User: I have a 93-residue minibinder against bacterial 7,8-dihydroneopterin aldolase. How does it sit on the target?

Target: MGQDKIILAGLEFYGFHGNHPAEQQLGQPFIVDLELYLDLEPAGRTDALEATVNYGQVYRLVQEIVTGRPYKLLEALAAAISDGILAGFPVDEVLVRVKKPRAPLPGSFDYAAVEIRRRRKE

Starting design: SEAEIFQKLLEPVIRQEYGEYKKFMSISNQIIEANDEYNATKSKRRKAEADQRMADLRVERAGVKAIIARLRAKILAMTVELARLQAEEAARQ

Predicted starting complex, target first:
């Protein structure tokens, strides 16, 4: 249950997720924030690239998911990102936040978001 | 309806935003390619050419980013107006 983490914040991609037809046809920007939990002591001690996580590869995975097939729910998109990260990278736990600045809500707001936290299975 | 007509006016602005977003991403990829060229060559001349290309691309990308910001402000204003028209129509029912 370490507190060490790598943070990727403000990853913006245009996607076609949503339950409303206009969202699915026109698309909108989505913003992804990530916290990747792993023991960072070996990377700090050794200065070895193989002891940490490649940020570029994480970025590309998230890009592929968010710009790929659409999801109706932000929860499903967030889960797909979480599953992809845990399967593809040696992290113990991931926090995924997906922000939707143009959520179809009445009134003025900054964004709607879903945030999930998932641990790697044994 | 008035809301439906207004929504038809909003759609092309959103499509223009997506087009500019794709342009921004394309320029970003070209900057990565130029950086790769910079790192791959030992030639002082080719390094300078790659540096200049990256600088020019960053200027172009900044222009696209400004266009996107303008479009997003317009989309926000139009979305607020659309919500008002939709609420007005619902109240008449």
């Amino acid at each position: 249950m370490g507190q060490d983490k790598i943070i990727l914040a403000g990853l913006e991609f245009y996607g076609f997720h949503g339950n409303h037809p206009a969202e699915q046809q026109l698309g909108q920007p989505f913003i992804v924030d990530l916290e990747l939990y792993l023991d960072l002591e070996p990377a700090g001690r050794t200065d070895a690239l193989e002891a940490t996580v490649n940020y570029g590869q994480v970025y590309r995975l998230v890009q592929e998911i968010v710009t790929g097939r659409p999801y109706k729910l932000l929860e499903a998109l967030a889960a797909a990102i979480s599953d992809g990260i845990l399967a593809g990278f040696p992290v113990d736990e991931v926090l995924v936040r997906v922000k939707k600045p143009r959520a179809p809500l009445p009134g003025s707001f900054d964004y709607a978001a879903v945030e999930i936290r998932r641990r790697r299975k044994e | 309806s008035e809301a439906e007509i207004f929504q038809k006016l909003l759609e092309p602005v959103i499509r223009q935003e997506y087009g500019e977003y794709k342009k921004f991403m394309s320029i970003s990829n070209q900057i990565i390619e130029a950086n790769d060229e910079y790192n791959a060559t030992k030639s002082k001349r080719r390094k300078a050419e790659a540096d200049q290309r990256m600088a020019d691309l960053r200027v172009e990308r900044a222009g696209v980013k400004a266009i996107i910001a303008r479009l997003r402000a317009k989309i926000l204003a139009m979305t607020v107006e659309l919500a008002r028209l939709q609420a007005e129509e619902a109240a008449r029912q």

Reply: Every structure and binding effect described here is a computational prediction, not a measurement. Helix 1 of the binder supplies most of the interface. Its Glu11, Ile14 and Arg15 gather around target Leu26, and its Glu17 lies against target Tyr14 while forming a salt bridge with target Arg102. Binder Tyr18 rests on target Tyr14 and Phe16. Binder Tyr21 meets target Phe13 and Tyr14, hydrogen bonding to the latter's backbone.

On helix 2, Ile75 touches target Arg102. Binder Arg72 pairs with target Glu12 and leans on target Pro29, but also sits near the like charge of Arg102. This design is our first reference, meaning the best so far.

User: Is p.Glu17Asp predicted to raise, lower or preserve binding?

Reply: It is predicted to preserve it, and the reference stays. The shorter side chain loses contact with target Tyr14 but keeps the salt bridge to target Arg102, suggesting that the charge matters more than the extra reach.

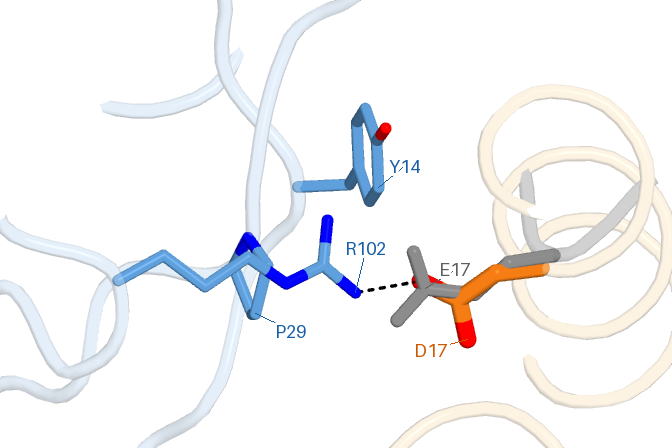
Close-up of p.Glu17Asp, with the old side chain gray, the new one orange, and target Tyr14, Pro29 and Arg102 blue. Dashes in these pictures mark polar contacts in a single prediction; a bond that most other predictions lack is treated as absent in the text.

User: Is p.Glu11Lys + p.Tyr18Trp predicted to bind less well than the reference?

Reply: Yes, far weaker binding is predicted. Binder Glu11 touches target Leu26 in the reference, and Tyr18 meets target Tyr14 and Phe16, but the variant cannot be placed reliably. The bulkier tryptophan may fit poorly, though this pair alone cannot show which mutation is responsible.

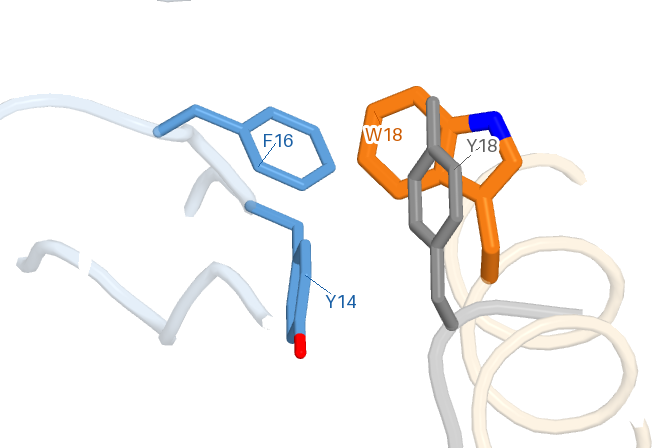
Close-up of p.Tyr18Trp with target Tyr14 and Phe16.

User: Would you keep p.Glu17Val or drop it?

Reply: Drop it; predicted binding suffers. Valine still touches target Tyr14 but cannot form the salt bridge to target Arg102, a plausible cause. The pose also shifts: binder Tyr21 moves its hydrogen bond to target Glu12, binder Arg72 loses its bridge to that residue, and binder Glu11 leaves target Leu26.

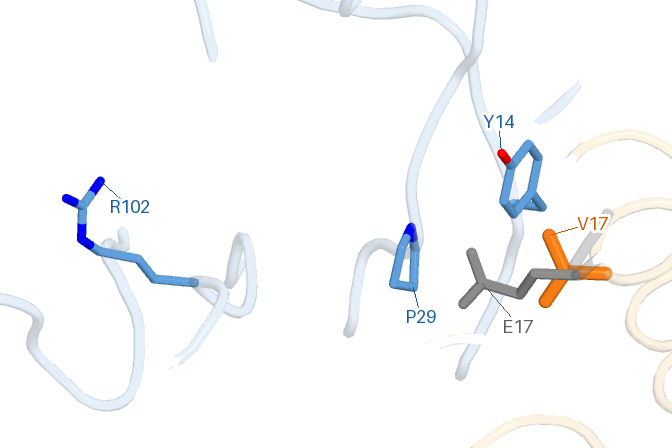
Close-up of p.Glu17Val with target Tyr14, Pro29 and Arg102.

User: How does p.Glu11Thr compare with the reference?

Reply: It is expected to match the reference, which stays. Threonine only grazes target Leu26, where glutamate rests against it, so that contact seems to contribute little.

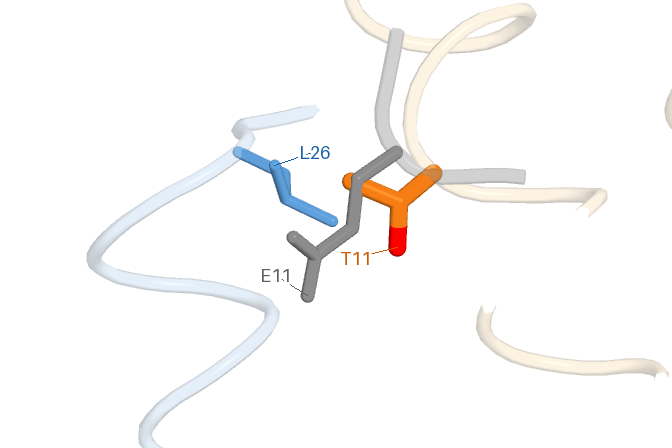
Close-up of p.Glu11Thr with target Leu26.

User: Is computed binding raised, lowered or preserved by p.Ile14Met + p.Tyr18Ser?

Reply: It is predicted to fall sharply. Binder Ile14 normally sits against target Leu26, and Tyr18 against target Tyr14 and Phe16, but here no dependable pose emerges. Trading a branched side chain for a flexible one and a ring for a small polar group may undermine that hydrophobic patch, though the two effects cannot be separated.

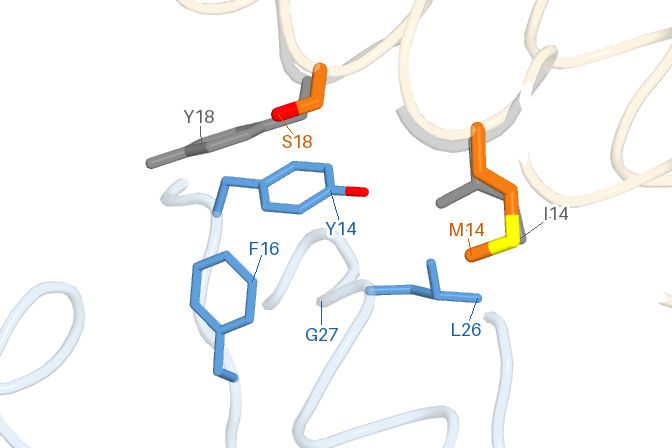
Close-up of p.Ile14Met + p.Tyr18Ser laid onto the reference pose, with target Tyr14, Phe16, Leu26 and Gly27.

User: Is weaker binding predicted for p.Tyr21Phe?

Reply: No, comparable binding is expected, so the reference is unchanged. The ring stays on target Phe13 and Tyr14 and also reaches target Glu12. The hydrogen bond to the Tyr14 backbone disappears, as does binder Glu17's contact with that residue. The ring therefore appears more important than its hydroxyl.

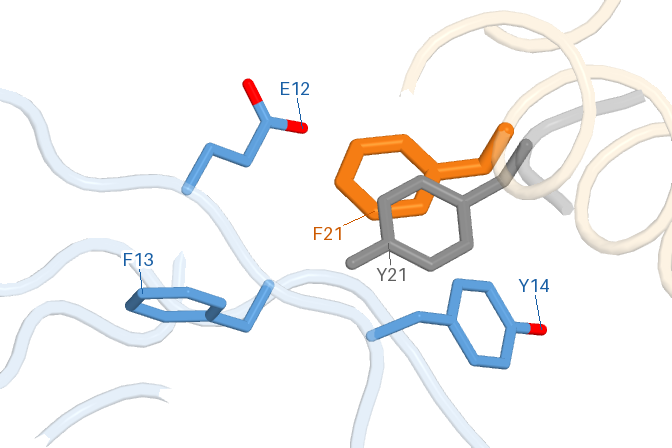
Close-up of p.Tyr21Phe with target Glu12, Phe13 and Tyr14.

User: Would you keep or drop p.Glu11Lys on its own?

Reply: Either way; computed binding hardly shifts, and the reference retains Glu11. Lysine touches target Leu26 as glutamate does. Binder Tyr21 switches its hydrogen bond to target Glu12 and gains contact with target Pro29, which binder Arg72 leaves. Since this charge reversal is tolerated, p.Tyr18Trp is the likelier source of the earlier pair's decline.

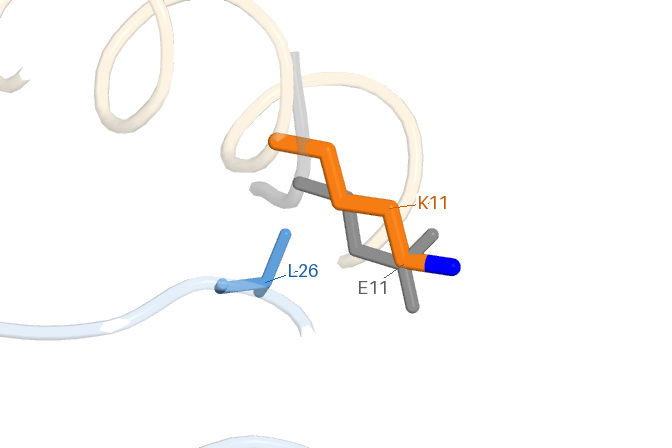
Close-up of p.Glu11Lys with target Leu26.

User: Evaluate p.Ile14Ser against the reference.

Reply: It is predicted to underperform by a wide margin. Isoleucine offers target Leu26 a hydrophobic partner, whereas with small, polar serine the binder has no convincing placement. This suggests that nonpolar bulk at binder position 14 anchors the interface.

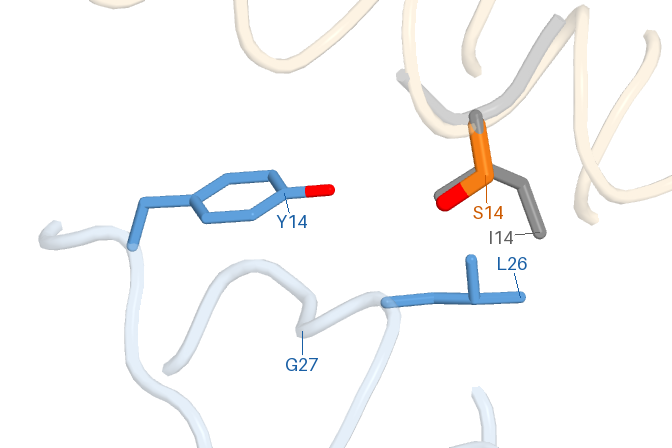
Close-up of p.Ile14Ser with target Tyr14, Leu26 and Gly27.

User: Does p.Glu17Trp raise, lower or preserve predicted binding?

Reply: It preserves modelled binding, and the reference stands. The pose is different, however. In place of glutamate's contacts with target Tyr14 and Arg102, tryptophan lies against target Phe16 and Leu26 and hydrogen bonds to the Leu26 backbone. These interactions may offset the missing salt bridge.

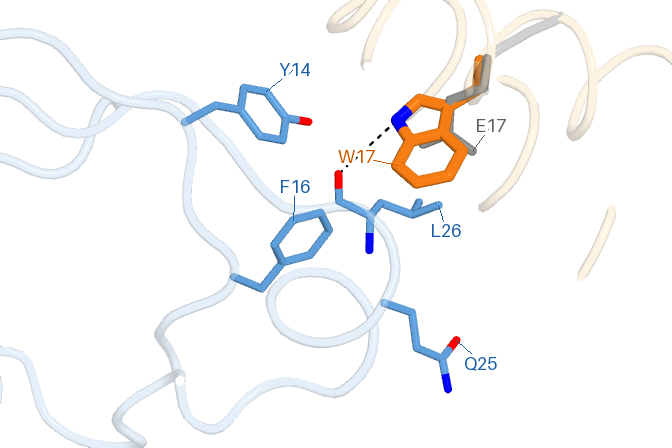
Close-up of p.Glu17Trp, the old binder laid onto the new pose, with target Tyr14, Phe16, Gln25 and Leu26.

User: Is the p.Ser28Asn variant predicted to bind less well?

Reply: No; far better binding is predicted, and this variant becomes the reference. Serine has no lasting contact with the target, while the longer asparagine rests against target Tyr59 and hydrogen bonds to it.

The pose shifts, bringing binder Met25 onto target Phe13 and Gln63, and binder Tyr21 onto target Pro29. The binder gives up Arg15's contact with target Leu26, Tyr21's bond to the target Tyr14 backbone and Arg72's bridge to target Glu12. Engaging the target helix that carries Tyr59 and Gln63 apparently outweighs those losses.

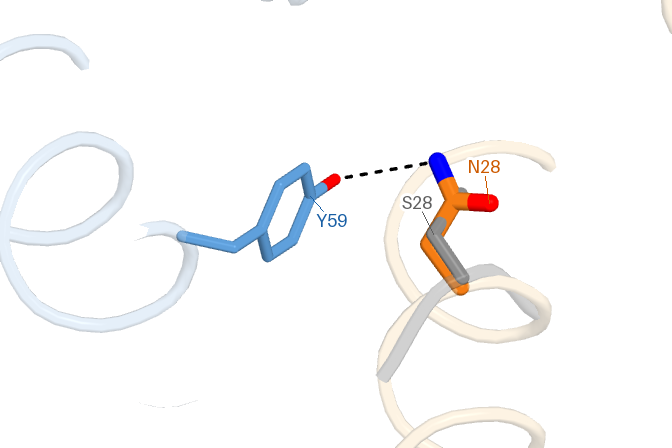
Close-up of p.Ser28Asn, the old binder laid onto the new pose, with target Tyr59.

User: Is p.Ile32Thr one to keep or drop?

Reply: Drop it; predicted binding suffers badly. In the new reference, binder Ile32 nestles against target Gly56, Tyr59 and Arg60. The smaller, more polar threonine holds none of them. Binder Met25 also loses its partners, and the contacts slip back toward the starting pattern even with Asn28 present. The hold on the target helix thus seems to need hydrophobic support.

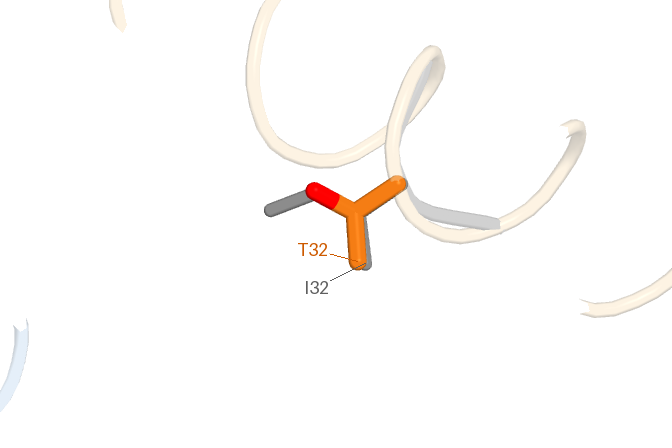
Close-up of p.Ile32Thr, the old binder laid onto the new pose, with no target residue near enough to draw.

User: How does p.Glu33Asp affect this binder?

Reply: It is expected to outperform the reference and takes its place, carrying Asn28 along. Both acids form a salt bridge with target Arg60, so the local contact doesn't explain the gain. Elsewhere, binder Lys65 gains a bridge to target Glu12; perhaps the shorter acid lets the binder settle in a way that permits it.

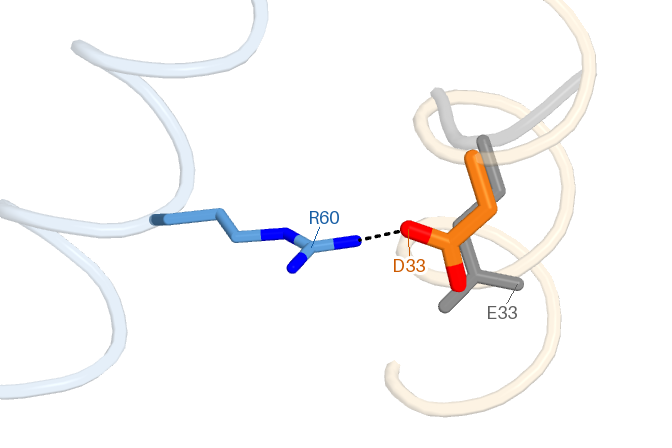
Close-up of p.Glu33Asp with target Arg60.

User: Indicate whether p.Arg72Ala + p.Leu76Asp raises, lowers or preserves modelled binding.

Reply: It is predicted to raise it, and both mutations join the reference. Alanine merely brushes target Arg102, removing the positive charge that binder Arg72 holds near it. Position 76 makes no persistent target contact as either leucine or aspartate. Relief of repulsion is a reasonable explanation, and the added negative charge might help from a distance, but neither mutation can be credited alone.

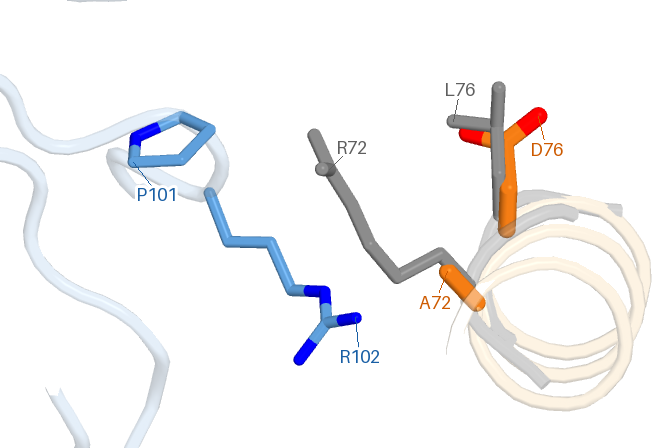
Close-up of p.Arg72Ala + p.Leu76Asp with target Pro101 and Arg102.

User: Is the p.Glu17Phe variant predicted to bind less well than the reference?

Reply: Yes, weaker binding is predicted. Phenylalanine touches target Tyr14, Pro29 and Arg102 but forfeits the salt bridge. Binder Tyr21 gains a hydrogen bond to target Glu12 while leaving target Phe13, and binder Met25 and Ile75 lose target Gln63 and Arg102, respectively. As with valine, nonpolar contact here seems a poor substitute for the charge pair.

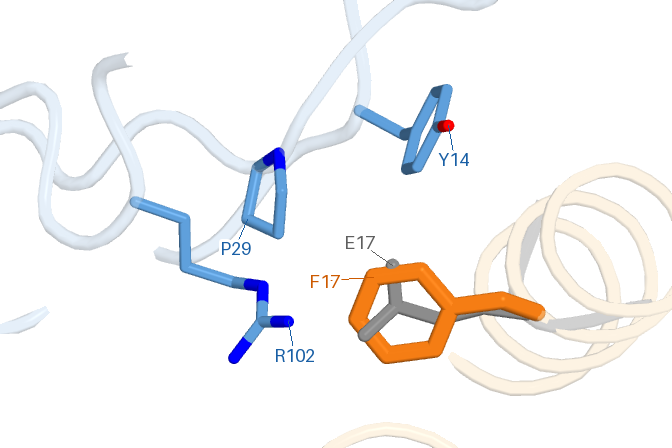
Close-up of p.Glu17Phe with target Tyr14, Pro29 and Arg102.

User: Would you keep p.Tyr18Glu or drop it?

Reply: Either way; predicted binding is about level, so the reference retains Tyr18. Glutamate maintains contact with target Tyr14 but not Phe16, and binder Phe24 loses its contact with target Glu12. A ring at position 18 appears dispensable in this reference, possibly because the interface now extends to the target helix.

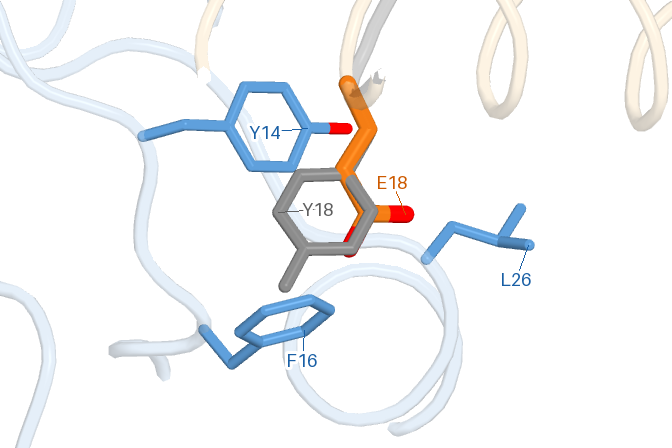
Close-up of p.Tyr18Glu with target Tyr14, Phe16 and Leu26.

User: Evaluate p.Tyr18Phe against the reference.

Reply: It is predicted to match the reference and is not carried forward. Phenylalanine covers target Tyr14 and Phe16 as tyrosine does, suggesting that the hydroxyl adds little.

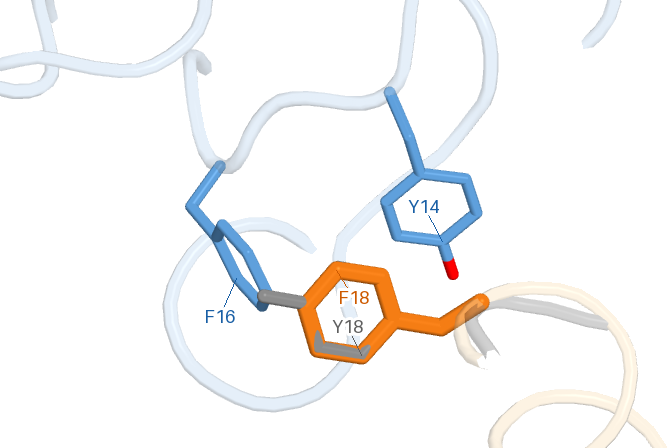
Close-up of p.Tyr18Phe with target Tyr14 and Phe16.

User: Which design ranks best overall?

Reply: The one carrying p.Ser28Asn + p.Glu33Asp + p.Arg72Ala + p.Leu76Asp. It is predicted to bind far better than the start, with a confidently modelled interface.

Final design: SEAEIFQKLLEPVIRQEYGEYKKFMSINNQIIDANDEYNATKSKRRKAEADQRMADLRVERAGVKAIIARLAAKIDAMTVELARLQAEEAARQ

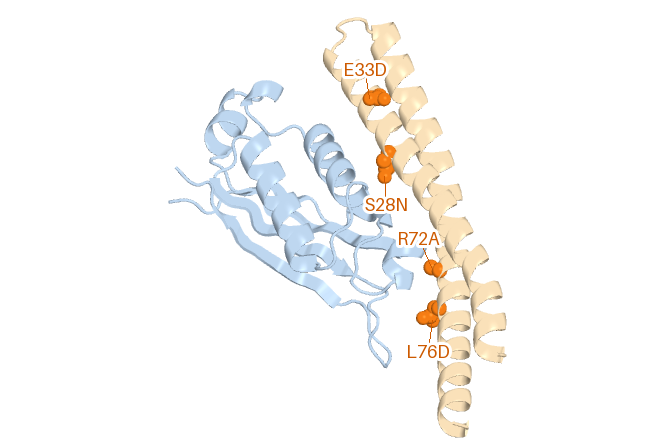
The whole final complex, with the target pale blue, the binder pale orange and the side chains that differ from the start as orange spheres.

User: What does this target want from a binder?

Reply: The predictions favor hydrophobic anchors well apart along helix 1: Ile14 against target Leu26, and Ile32 against target Gly56, Tyr59 and Arg60. Between them, they favor Asn28 hydrogen bonding to target Tyr59, and accept either tyrosine or phenylalanine at position 21 over target Phe13 and Tyr14.

They also favor complementary charges: an acid at binder position 17 for target Arg102, aspartate at 33 for target Arg60, and Ala72 with Asp76, a combination that removes a positive charge near Arg102. Binder Met25 and Lys65 add contacts, though neither is varied here. Position 11 is tolerant, and position 18 accepts phenylalanine or glutamate in the final design.

The predictions disfavor small polar residues at binder positions 14 and 32, valine or phenylalanine at 17, and probably tryptophan at 18.